Student: The target here is an Arm DNA-binding domain-containing protein from the bacterium Megamonas, and the stretch shown may be only one domain of it. The binder is a 69-residue minibinder.
Target sequence: MSVYKHEKRNSWYASLYYTDWTGKRKKKKKEGFASKKEAQAFEHDFLEKIAGQCTIRFNLLVEAYLEDCKKRIKNSTYTTKNTIIQKHLLPFFAAARVNEITSSTIRQWQIWMLQKHTDKTTQYLHYVNIQLSCIFNFARKYYGLALTYSP
Starting binder: GNEELLEAAYEYLEEKIAPEVGMDAEILEEIKEQFEDEYEEYGSELSNEEMLKLLMGLAFVIYDDKKLN

The predicted pose of the binder on its target:
């Protein structure tokens, strides 16, 4: 059960743990429902939204991400991001569906990076890891907006 | 706070790392300019330590690219 009564407020809330499409364990909490039924409907709709995961291929996600970047960041930053993504992310991830990239997939990529790029500093590799995280944050935000029609 | 930590990180980059690898002032300014964009995008997700790692990572990425050109 993931729906509870807030006795002091005479209202209901939903609080649940779930595994997101990246494989990370997360918590979702939403308060202020007037009835148990409304809180349960939210929980159901949220779980259906999670089940309708991001299935876009990584290379298409990157294309969308970089188009968004062009509107927000300086050209020099864009060029640096694009170079790193093309060199270090796309060779491994391009054809993968985003919902199929797990923590195991990412660990395999990190091992591949270390083996291929023994000449790069730990700091360099941290920047590369951050760029992957930026892309997943964009996907989470973008697909959250695109999937709102499903609840 | 974060401003003091960032200034210390820039000072360390300028005083200790840049002379050892031969970064000039133009490269250092480029690093700071690009970091503003990266920090605006992802800085809220980072601890102070992770922020410093991002700055140093960006510095090495930019330097490596410039030295190839």
């Amino acid at each position: 059960m993931s729906v509870y009564k807030h006795e002091k407020r005479n209202s209901w809330y939903a609080s649940l743990y779930y595994t997101d499409w990246t494989g990370k364990r997360k918590k979702k909490k939403k308060e202020g429902f007037a009835s148990k039924k409304e809180a349960q409907a939210f929980e159901h709709d949220f779980l259906e939204k999670i089940a309708g995961q991001c299935t876009i291929r990584f290379n298409l996600l990157v294309e969308a991400y970089l188009e968004d970047c062009k509107k927000r960041i300086k050209n020099s930053t864009y060029t640096t991001k694009n170079t790193i993504i093309q060199k270090h992310l796309l060779p491994f991830f391009a054809a993968a569906r985003v919902n199929e990239i797990t923590s195991s997939t990412i660990r395999q990529w990190q091992i591949w990076m270390l083996q291929k790029h023994t000449d790069k500093t730990t700091q360099y590799l941290h920047y590369v890891n951050i760029q992957l995280s930026c892309i997943f944050n964009f996907a989470r935000k973008y697909y959250g907006l695109a999937l709102t029609y499903s609840p | 706070g974060n401003e003091e930590l960032l200034e210390a990180a820039y000072e360390y980059l300028e005083e200790k790392i840049a002379p050892e690898v031969g970064m000039d002032a133009e490269i250092l300014e480029e690093i700071k300019e690009q970091f503003e964009d990266e920090y605006e995008e992802y800085g809220s997700e980072l601890s102070n330590e992770e922020m410093l790692k991002l700055l140093m990572g960006l510095a090495f990425v930019i330097y490596d690219d410039k030295k190839l050109n």
What does the site look like?

Tutor: It is rich in positive charge. One part, target residues Y65 to I84, carries R72, K74 and K81 and faces the binder's helix 2, which is full of acids. The other, K120 to K141, offers Y124, Y127 and I130 to the greasy side of the binder's helix 3. Keep in mind that structures and outcomes alike are computational predictions; no assay stands behind them.

Student: The first mutant carries Q34->F and G57->S. In the baseline, Q34 on helix 2 lies against the target's S76 and T77 and hydrogen-bonds to T80 and the backbone of S76. G57 on helix 3 only brushes Q123, Y124 and Y127. Is it predicted to be affinity-enhancing, affinity-reducing or neutral?

Tutor: Affinity-reducing by prediction, and by a large margin. The model settles on no trustworthy pose, so there are no new contacts to read. Perhaps a bulky, nonpolar ring suits the small polar residues around Q34 poorly, but G57->S came along too. The baseline stays.

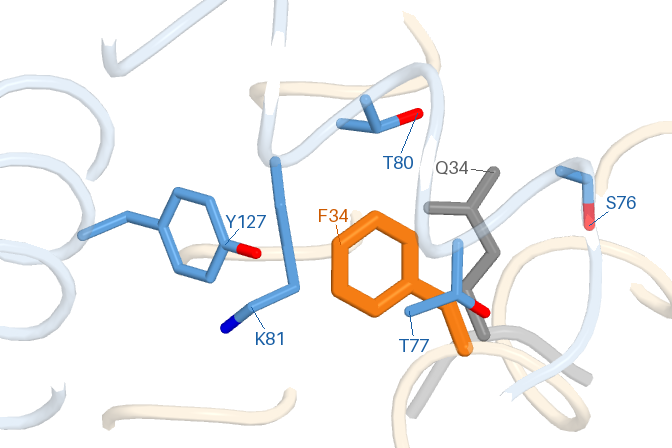
Close-up of Q34->F with target residues S76, T77, T80, K81 and Y127; the old side chain is gray, the new one orange and the target blue. Each close-up shows one of several predicted models, with close polar atoms joined by dashes; the description keeps to bonds found in a majority of the models.

Student: Next come D37->Y, Y42->N, E45->N and F60->V. Binder D37 contacts I73, K74 and T77, with a salt bridge to K74 and hydrogen bonds to T77 and the backbone of K74. Y42 covers I130, S133, C134 and N137, E45 grazes N137, and F60 sits on T121 and Q123. Does this mutant reduce the predicted affinity?

Tutor: Yes, the predicted affinity drops a long way. Again no reliable pose emerges. Losing the acid that pairs with K74 is a plausible cause, though four mutations together can't be untangled. The baseline is unchanged.

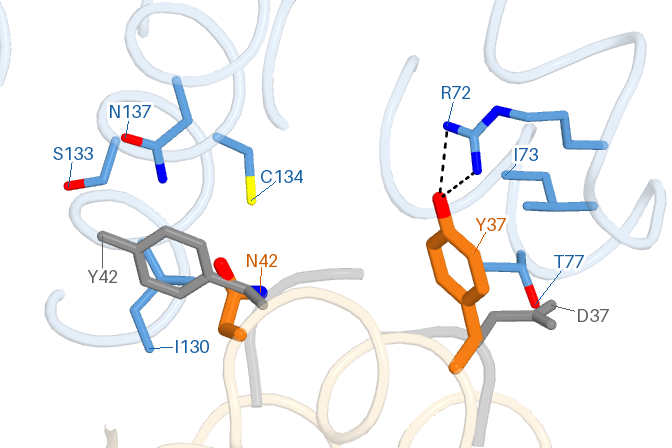
Close-up of D37->Y and Y42->N with target residues R72, I73, T77, I130, S133, C134 and N137.

Student: Now Y42->E with L52->V. Y42 has the contacts we just listed, and L52 on helix 3 has no steady contact with the target. How would you summarise the predicted consequence for binding?

Tutor: Enhanced binding, by a plain margin, so both mutations join the baseline. E42 gives up most of the tyrosine's contacts, keeping C134 and gaining a hydrogen bond to Y65. A negative charge may simply suit this basic surface better. V52 still touches nothing steadily, and its share is unknown.

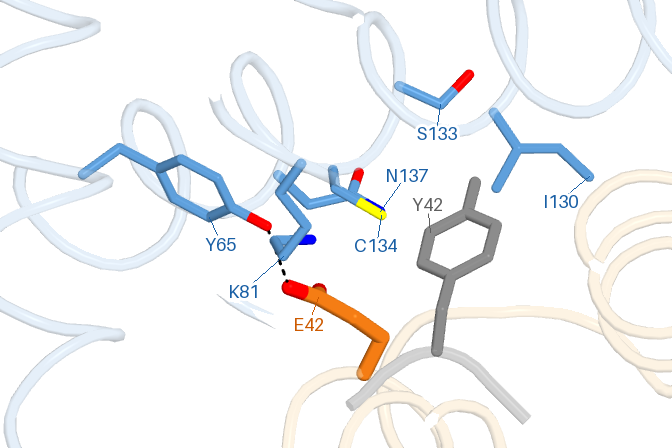
Close-up of Y42->E with target residues Y65, K81, I130, S133, C134 and N137.

Student: On that new baseline, take E41->P and L58->Q. E41, mid-helix 2, forms a salt bridge with R72 and leans on R72 and I73, with the target's acidic D68 uncomfortably near. L58 on helix 3 rests on Y127. Could this mutant boost predicted binding?

Tutor: No, it likely weakens it severely. P41 has no steady target contact, while Q58 still rests on Y127. E42 also loses its hydrogen bond to Y65. Proline tends to disrupt a helix, which may be the trouble. The baseline holds.

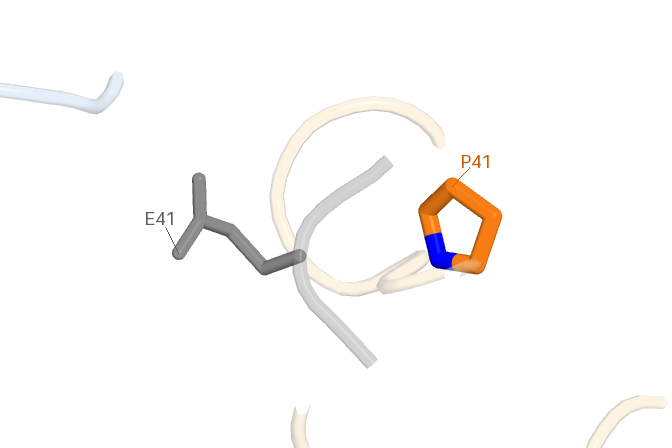
Close-up of E41->P, with the old binder laid onto the new pose and no target residue close enough to be drawn.

Student: What about E41->D, E42->D, M56->L and L58->M? E41 and L58 are as before, E42 bonds to Y65 and touches C134, and M56 grazes Q123. Enhancing, reducing or neutral?

Tutor: Affinity-reducing in the predictions, strongly so. D41 keeps its salt bridge and its packing, and the two helix 3 swaps change little. D42, however, merely grazes Y65 and C134, and D37's salt bridge with K74 disappears. Aspartate is shorter than glutamate, so reach at position 42 is a reasonable suspect. The baseline stands.

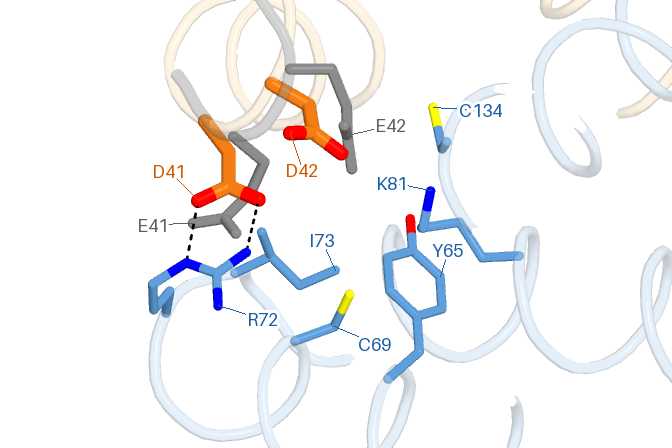
Close-up of E41->D and E42->D with target residues Y65, C69, R72, I73, K81 and C134.

Student: Then E38->R and L54->D. E38 on helix 2 has a salt bridge to K81 and hydrogen bonds to Y127 and Q131; L54 on helix 3 sits against Y127 and I130. Does the pair reduce predicted affinity?

Tutor: Yes, it seems to fall sharply. R38 loses all those bonds and only skims Y127, I130 and C134. D54 finds a hydrogen bond to H126 but keeps only I130 of its old packing. Placing a positive charge where an acid had paired with K81 probably hurts, and so may a charge in a greasy spot. Nothing is carried forward.

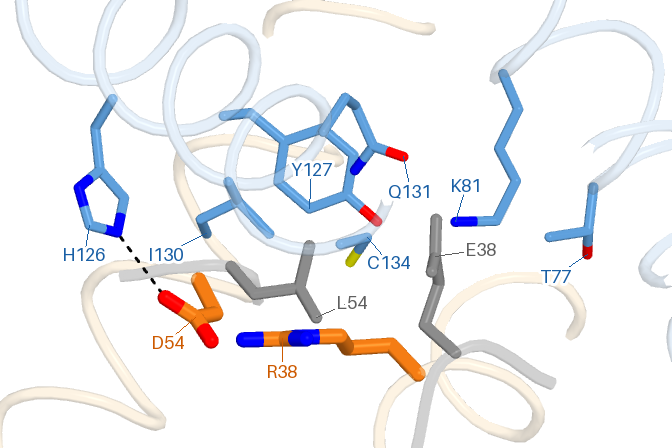
Close-up of E38->R and L54->D with target residues T77, K81, H126, Y127, I130, Q131 and C134.

Student: The next mutant has E33->Q, Q34->T, E42->I and G57->L. E33's backbone hydrogen-bonds to K74. Q34 now touches S76 and T77 and bonds to T80, E42 bonds to Y65, and G57 is still marginal. What is the predicted binding consequence?

Tutor: Strongly reduced binding. There is no dependable pose, so the new side chains can't be placed. Isoleucine can't replace E42's charge or hydrogen bond, which may contribute, but nothing isolates it. We keep the baseline.

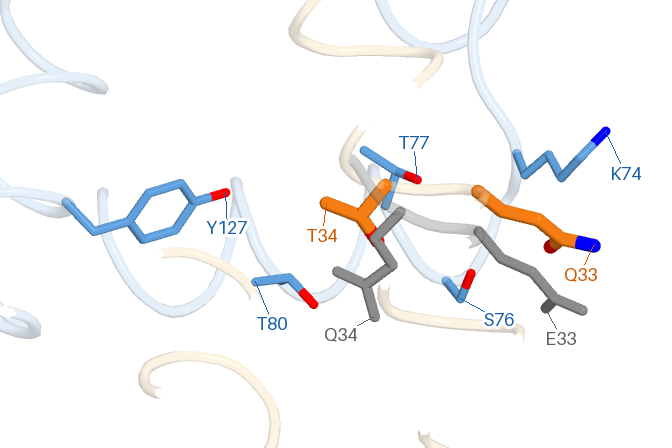
Close-up of Q34->T and E33->Q with target residues K74, S76, T77, T80 and Y127.

Student: And E33->R with M56->E? E33 meets K74 through its backbone, and M56 just skims Q123. Could this boost predicted binding?

Tutor: No, the modelled binding is much weaker. R33 keeps the backbone bond but now lies against K74, and E56 sits more firmly on Q123. Two positive side chains side by side should repel, which is the likeliest reason. The baseline remains.

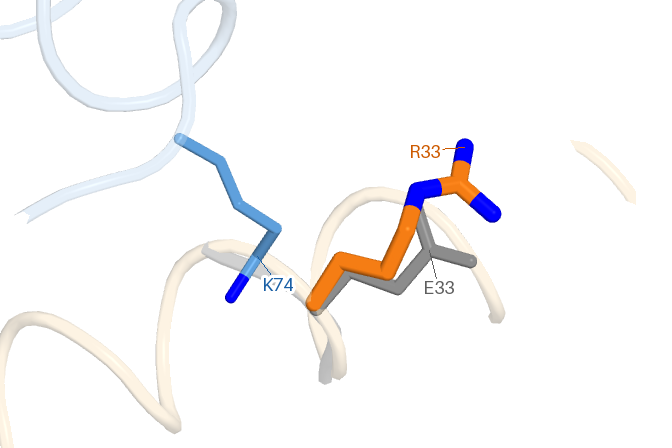
Close-up of E33->R with target residue K74.

Student: Consider Q34->M and L54->M. Q34 has its contacts with S76, T77 and T80, and L54 has Y127 and I130. How do you classify this one?

Tutor: Affinity-reducing, with a large predicted loss. M54 keeps both of its partners, but M34 retains only T80, and without the hydrogen bond. The nearby bonds from E30 to S76 and from D37 to K74 go as well. A nonpolar side chain can't satisfy this polar patch, a likely part of the problem. No change to the baseline.

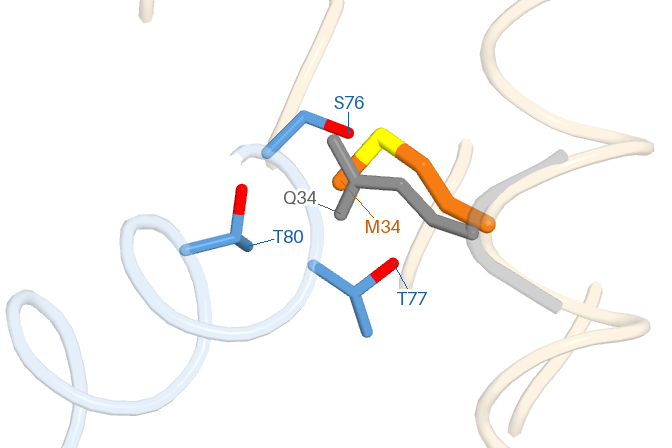
Close-up of Q34->M with target residues S76, T77 and T80.

Student: Now N2->R, E50->Q, D65->E and K66->R. Only E50 comes near the target, brushing I130; N2, D65 and K66 have no steady contact. Does this reduce predicted affinity?

Tutor: No, affinity is predicted to increase, plainly. All four mutations enter the baseline. Yet Q50 only brushes I130 and S133, E65 skims T83, and R2 and R66 touch nothing steadily. The contacts don't explain the gain, and no single mutation can claim it.

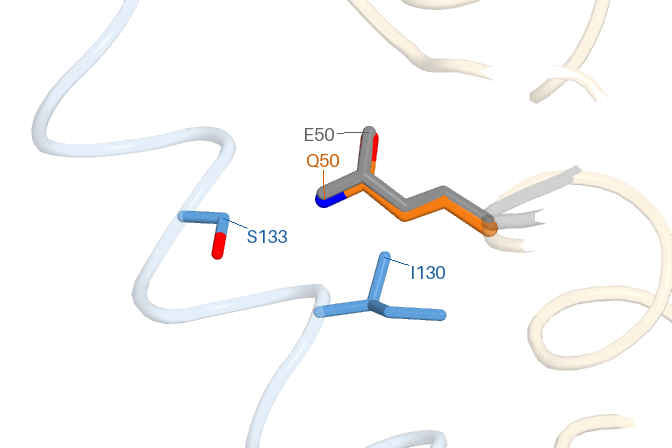
Close-up of E50->Q with target residues I130 and S133.

Student: From there, E33->R, D37->R, Q50->M and V61->L. E33 and D37 both engage K74, Q50 is peripheral, and V61 on helix 3 nestles against I84, Y124 and Y127. Summarise the predicted effect?

Tutor: Greatly reduced binding, with no pose worth trusting. Two arginines replacing acids beside K74 would be expected to repel it, though the other two mutations may matter as well. The baseline is kept.

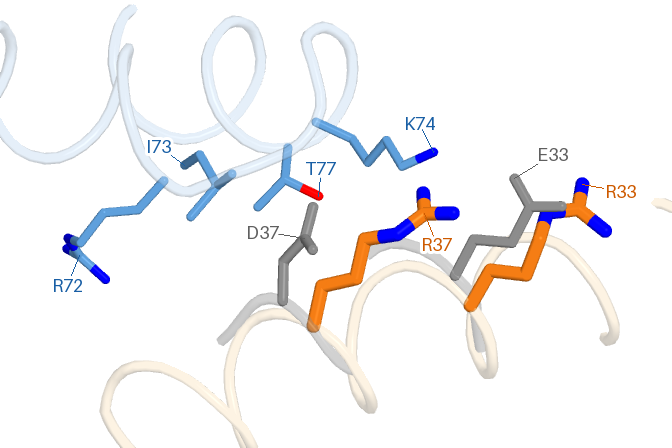
Close-up of D37->R and E33->R with target residues R72, I73, K74 and T77.

Student: Next, E30->V, E38->D, E41->K and L46->Y. E30 hydrogen-bonds to S76. E38 holds K81, Y127 and Q131, E41 pairs with R72, and L46, in a loop, grazes I130, C134 and N137. Could it boost predicted binding?

Tutor: No, it likely costs a great deal. V30 loses its contact. D38 keeps the salt bridge to K81 but not the bonds to Y127 and Q131. K41 hydrogen-bonds to the backbone of R72 and leans on I73, while Y46 stays marginal. Swapping an acid for a base beside R72 is a likely contributor. The baseline stays put.

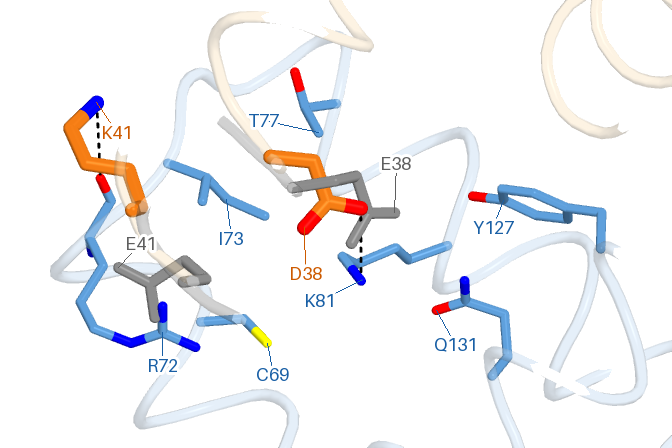
Close-up of E38->D and E41->K with target residues C69, R72, I73, T77, K81, Y127 and Q131.

Student: Take E41->Y and D64->E. E41 has its salt bridge with R72, and D64 on helix 3 has one with K120 while resting on Y124. Enhancing, reducing or neutral?

Tutor: Neutral, as far as the predictions can tell. Y41 covers Y65, C69, R72 and I73 and hydrogen-bonds to D68, and E64 keeps both of D64's contacts. The tyrosine's broad contact may make up for the lost salt bridge. With no clear gain, the baseline isn't replaced.

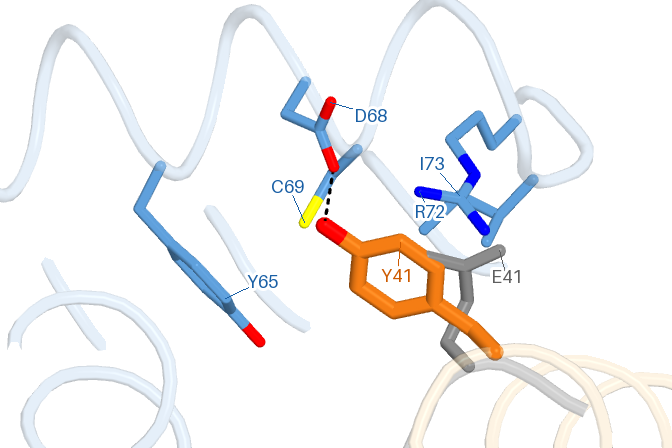
Close-up of E41->Y with target residues Y65, D68, C69, R72 and I73.

Student: Then D37->F with E42->V. D37 bonds to K74 and T77; E42 bonds to Y65 and touches C134. Does this reduce predicted affinity?

Tutor: Yes, by a wide margin. F37 lies on R72, I73 and K81 but has none of D37's polar bonds, and V42 only grazes I130 and C134. Two acids lost from a basic surface would fit the result, without showing which matters more. The baseline persists.

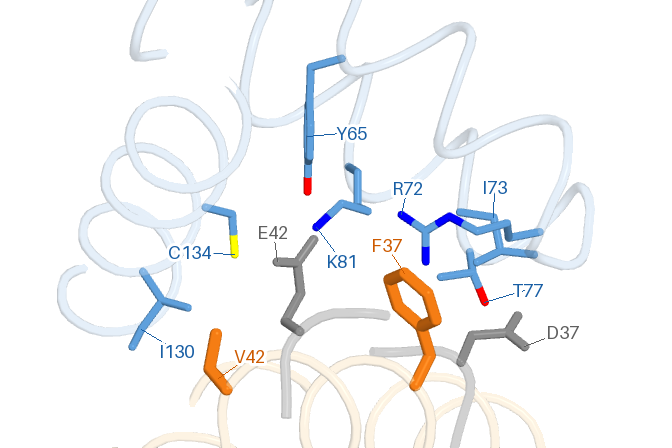
Close-up of D37->F and E42->V with target residues Y65, R72, I73, T77, K81, I130 and C134.

Student: How about D37->Q, E41->Y, Q50->I and K53->Y? D37 and E41 are as described, Q50 is marginal, and K53 on helix 3 rests on H126. What is the predicted consequence?

Tutor: Essentially unaltered binding. Q37 keeps I73, K74, T77 and the bond to K74's backbone, losing the salt bridge. Y41 again covers Y65, C69, R72 and I73 and bonds to D68. I50 now sits on I130, and Y53 stays on H126. Glutamine's polarity may preserve enough at position 37, or another mutation may compensate. The baseline is retained.

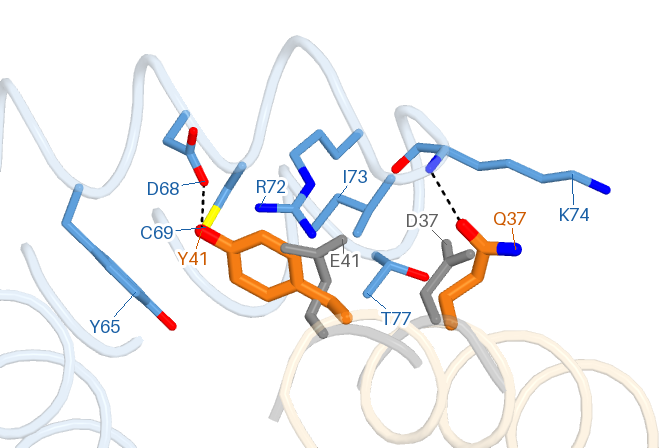
Close-up of E41->Y and D37->Q with target residues Y65, D68, C69, R72, I73, K74 and T77.

Student: Next are E33->R, E38->Q, E41->R and F60->Q. E33 meets K74, E38 holds K81, Y127 and Q131, E41 pairs with R72, and F60 lies on T121, Q123 and Y124. Could they boost predicted binding?

Tutor: No, binding is predicted to be worse, though less drastically than in many of the losses so far. R33 lies against K74. Q38 keeps its bonds to Y127 and Q131 but not the salt bridge. R41 pairs with D68 yet crowds R72, and Q60 holds its neighbours and bonds to T121. Trading acids for bases near K74 and R72 probably costs more than the D68 pairing returns. The baseline survives.

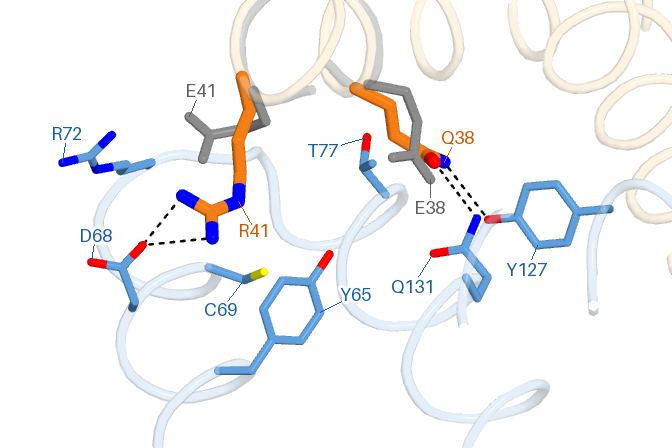
Close-up of E38->Q and E41->R with target residues Y65, D68, C69, R72, T77, Y127 and Q131.

Student: And I27->L, E41->M, L46->F and M56->I? I27 has no steady contact, E41 pairs with R72, and L46 and M56 are both marginal. How is it classified?

Tutor: Neutral, by prediction. M41 spreads over C69, R72, I73 and K81, F46 gains firmer contact with I130 and C134, and I56 with Q123. Nonpolar contact at position 41 may offset the missing charge. The baseline carries on unchanged.

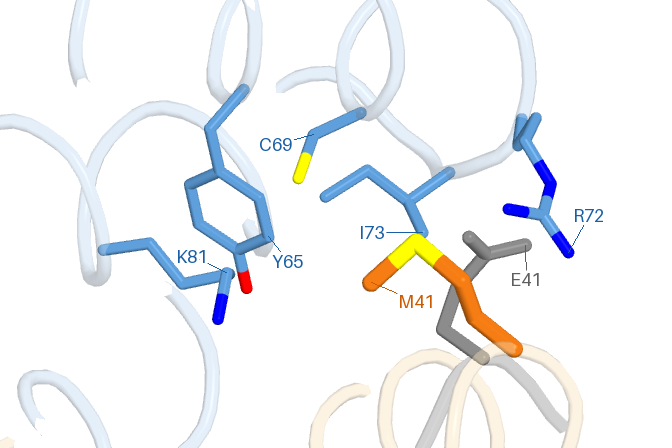
Close-up of E41->M with target residues Y65, C69, R72, I73 and K81.

Student: Now E42->D, Q50->E, L54->I and R66->K. E42 has its bond to Y65, Q50 is marginal, L54 sits on Y127 and I130, and R66 touches nothing steadily. Does this reduce predicted affinity?

Tutor: Yes, markedly. I54 keeps both partners, and E50 and K66 alter little in direct contact. D42 loses the Y65 bond and just skims K81 and C134. The shorter acid is again a fair suspect, but not a proven one. The baseline stays.

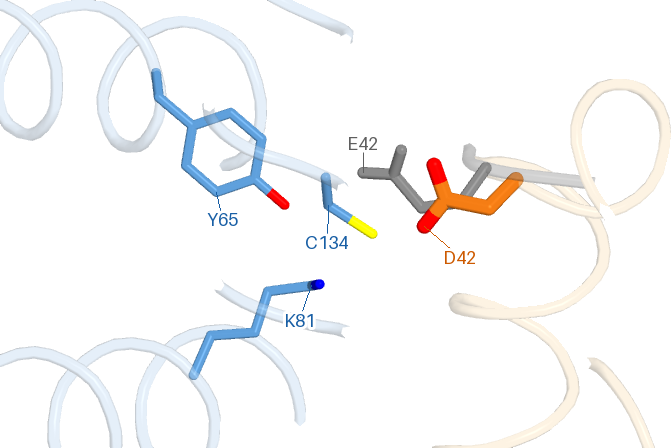
Close-up of E42->D with target residues Y65, K81 and C134.

Student: What of E38->Q, E41->R, E42->Q and L46->F? Those three acids hold K81, R72 and Y65 respectively, and L46 is marginal. What is the predicted effect?

Tutor: Severely reduced binding. Q38 keeps the Y127 bond but loses Q131 and the salt bridge. R41 bonds to R72's backbone, Q42 touches only C134, and F46 sits on I130 and C134. Removing three negative charges from a basic site is the simplest explanation. The baseline is not displaced.

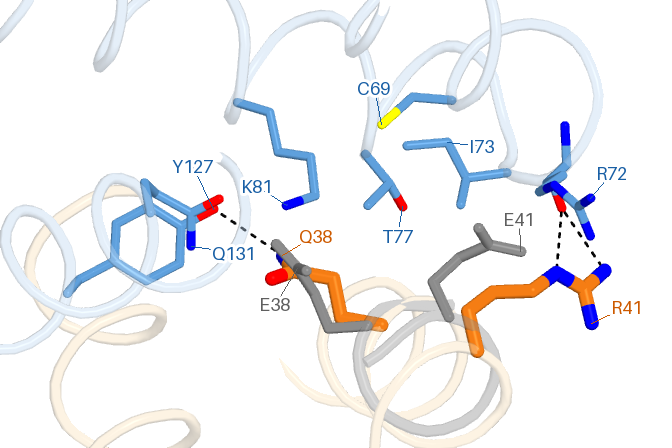
Close-up of E38->Q and E41->R with target residues C69, R72, I73, T77, K81, Y127 and Q131.

Student: So which design comes out on top?

Tutor: The baseline that took in Y42->E and L52->V, then N2->R, E50->Q, D65->E and K66->R. It is predicted to bind far better than the starting design, with a confidently modelled interface.
Final binder: GREELLEAAYEYLEEKIAPEVGMDAEILEEIKEQFEDEYEEEGSELSNEQMVKLLMGLAFVIYDERKLN

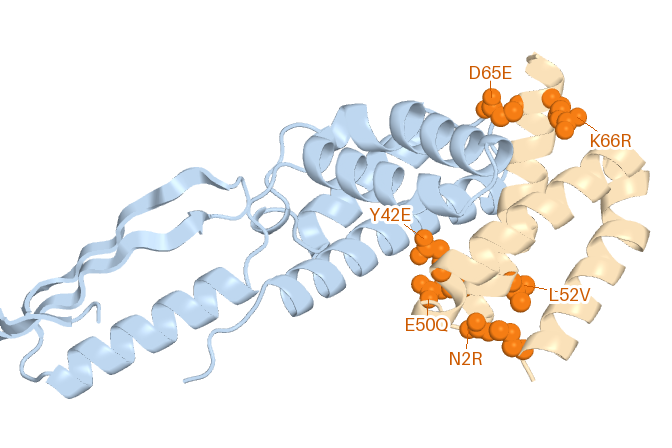
The whole final complex, with the target pale blue, the binder pale orange and the side chains that differ from the start shown as orange spheres.

Student: What does this target want from a binder, then?

Tutor: The predictions favor an acidic helix 2 against the basic face. Position 42 favors glutamate: tyrosine ranks lower, and mutants with aspartate, glutamine, valine or isoleucine there all fall, though always in company. Position 38 also looks best as glutamate, long enough to reach K81, Y127 and Q131 together. At 37, aspartate serves K74 and T77; glutamine appears in a level mutant, while tyrosine, phenylalanine and arginine appear only in losing ones. Position 34 seems to want glutamine's polar reach towards S76, T77 and T80.

Position 41 is more forgiving. Tyrosine or methionine there comes with level predictions, whereas proline, lysine and arginine come only with losses. Aspartate does too, but its contacts hold, so the fault may lie elsewhere.

On helix 3, keep nonpolar side chains at 54, 58 and 61 for Y124, Y127 and I130, and an acid at 64 for K120. Above all, avoid arginine at 33, 37 or 38, close to K74 and K81. Most of these mutations came in groups, so treat them as strong hints, not isolated proofs.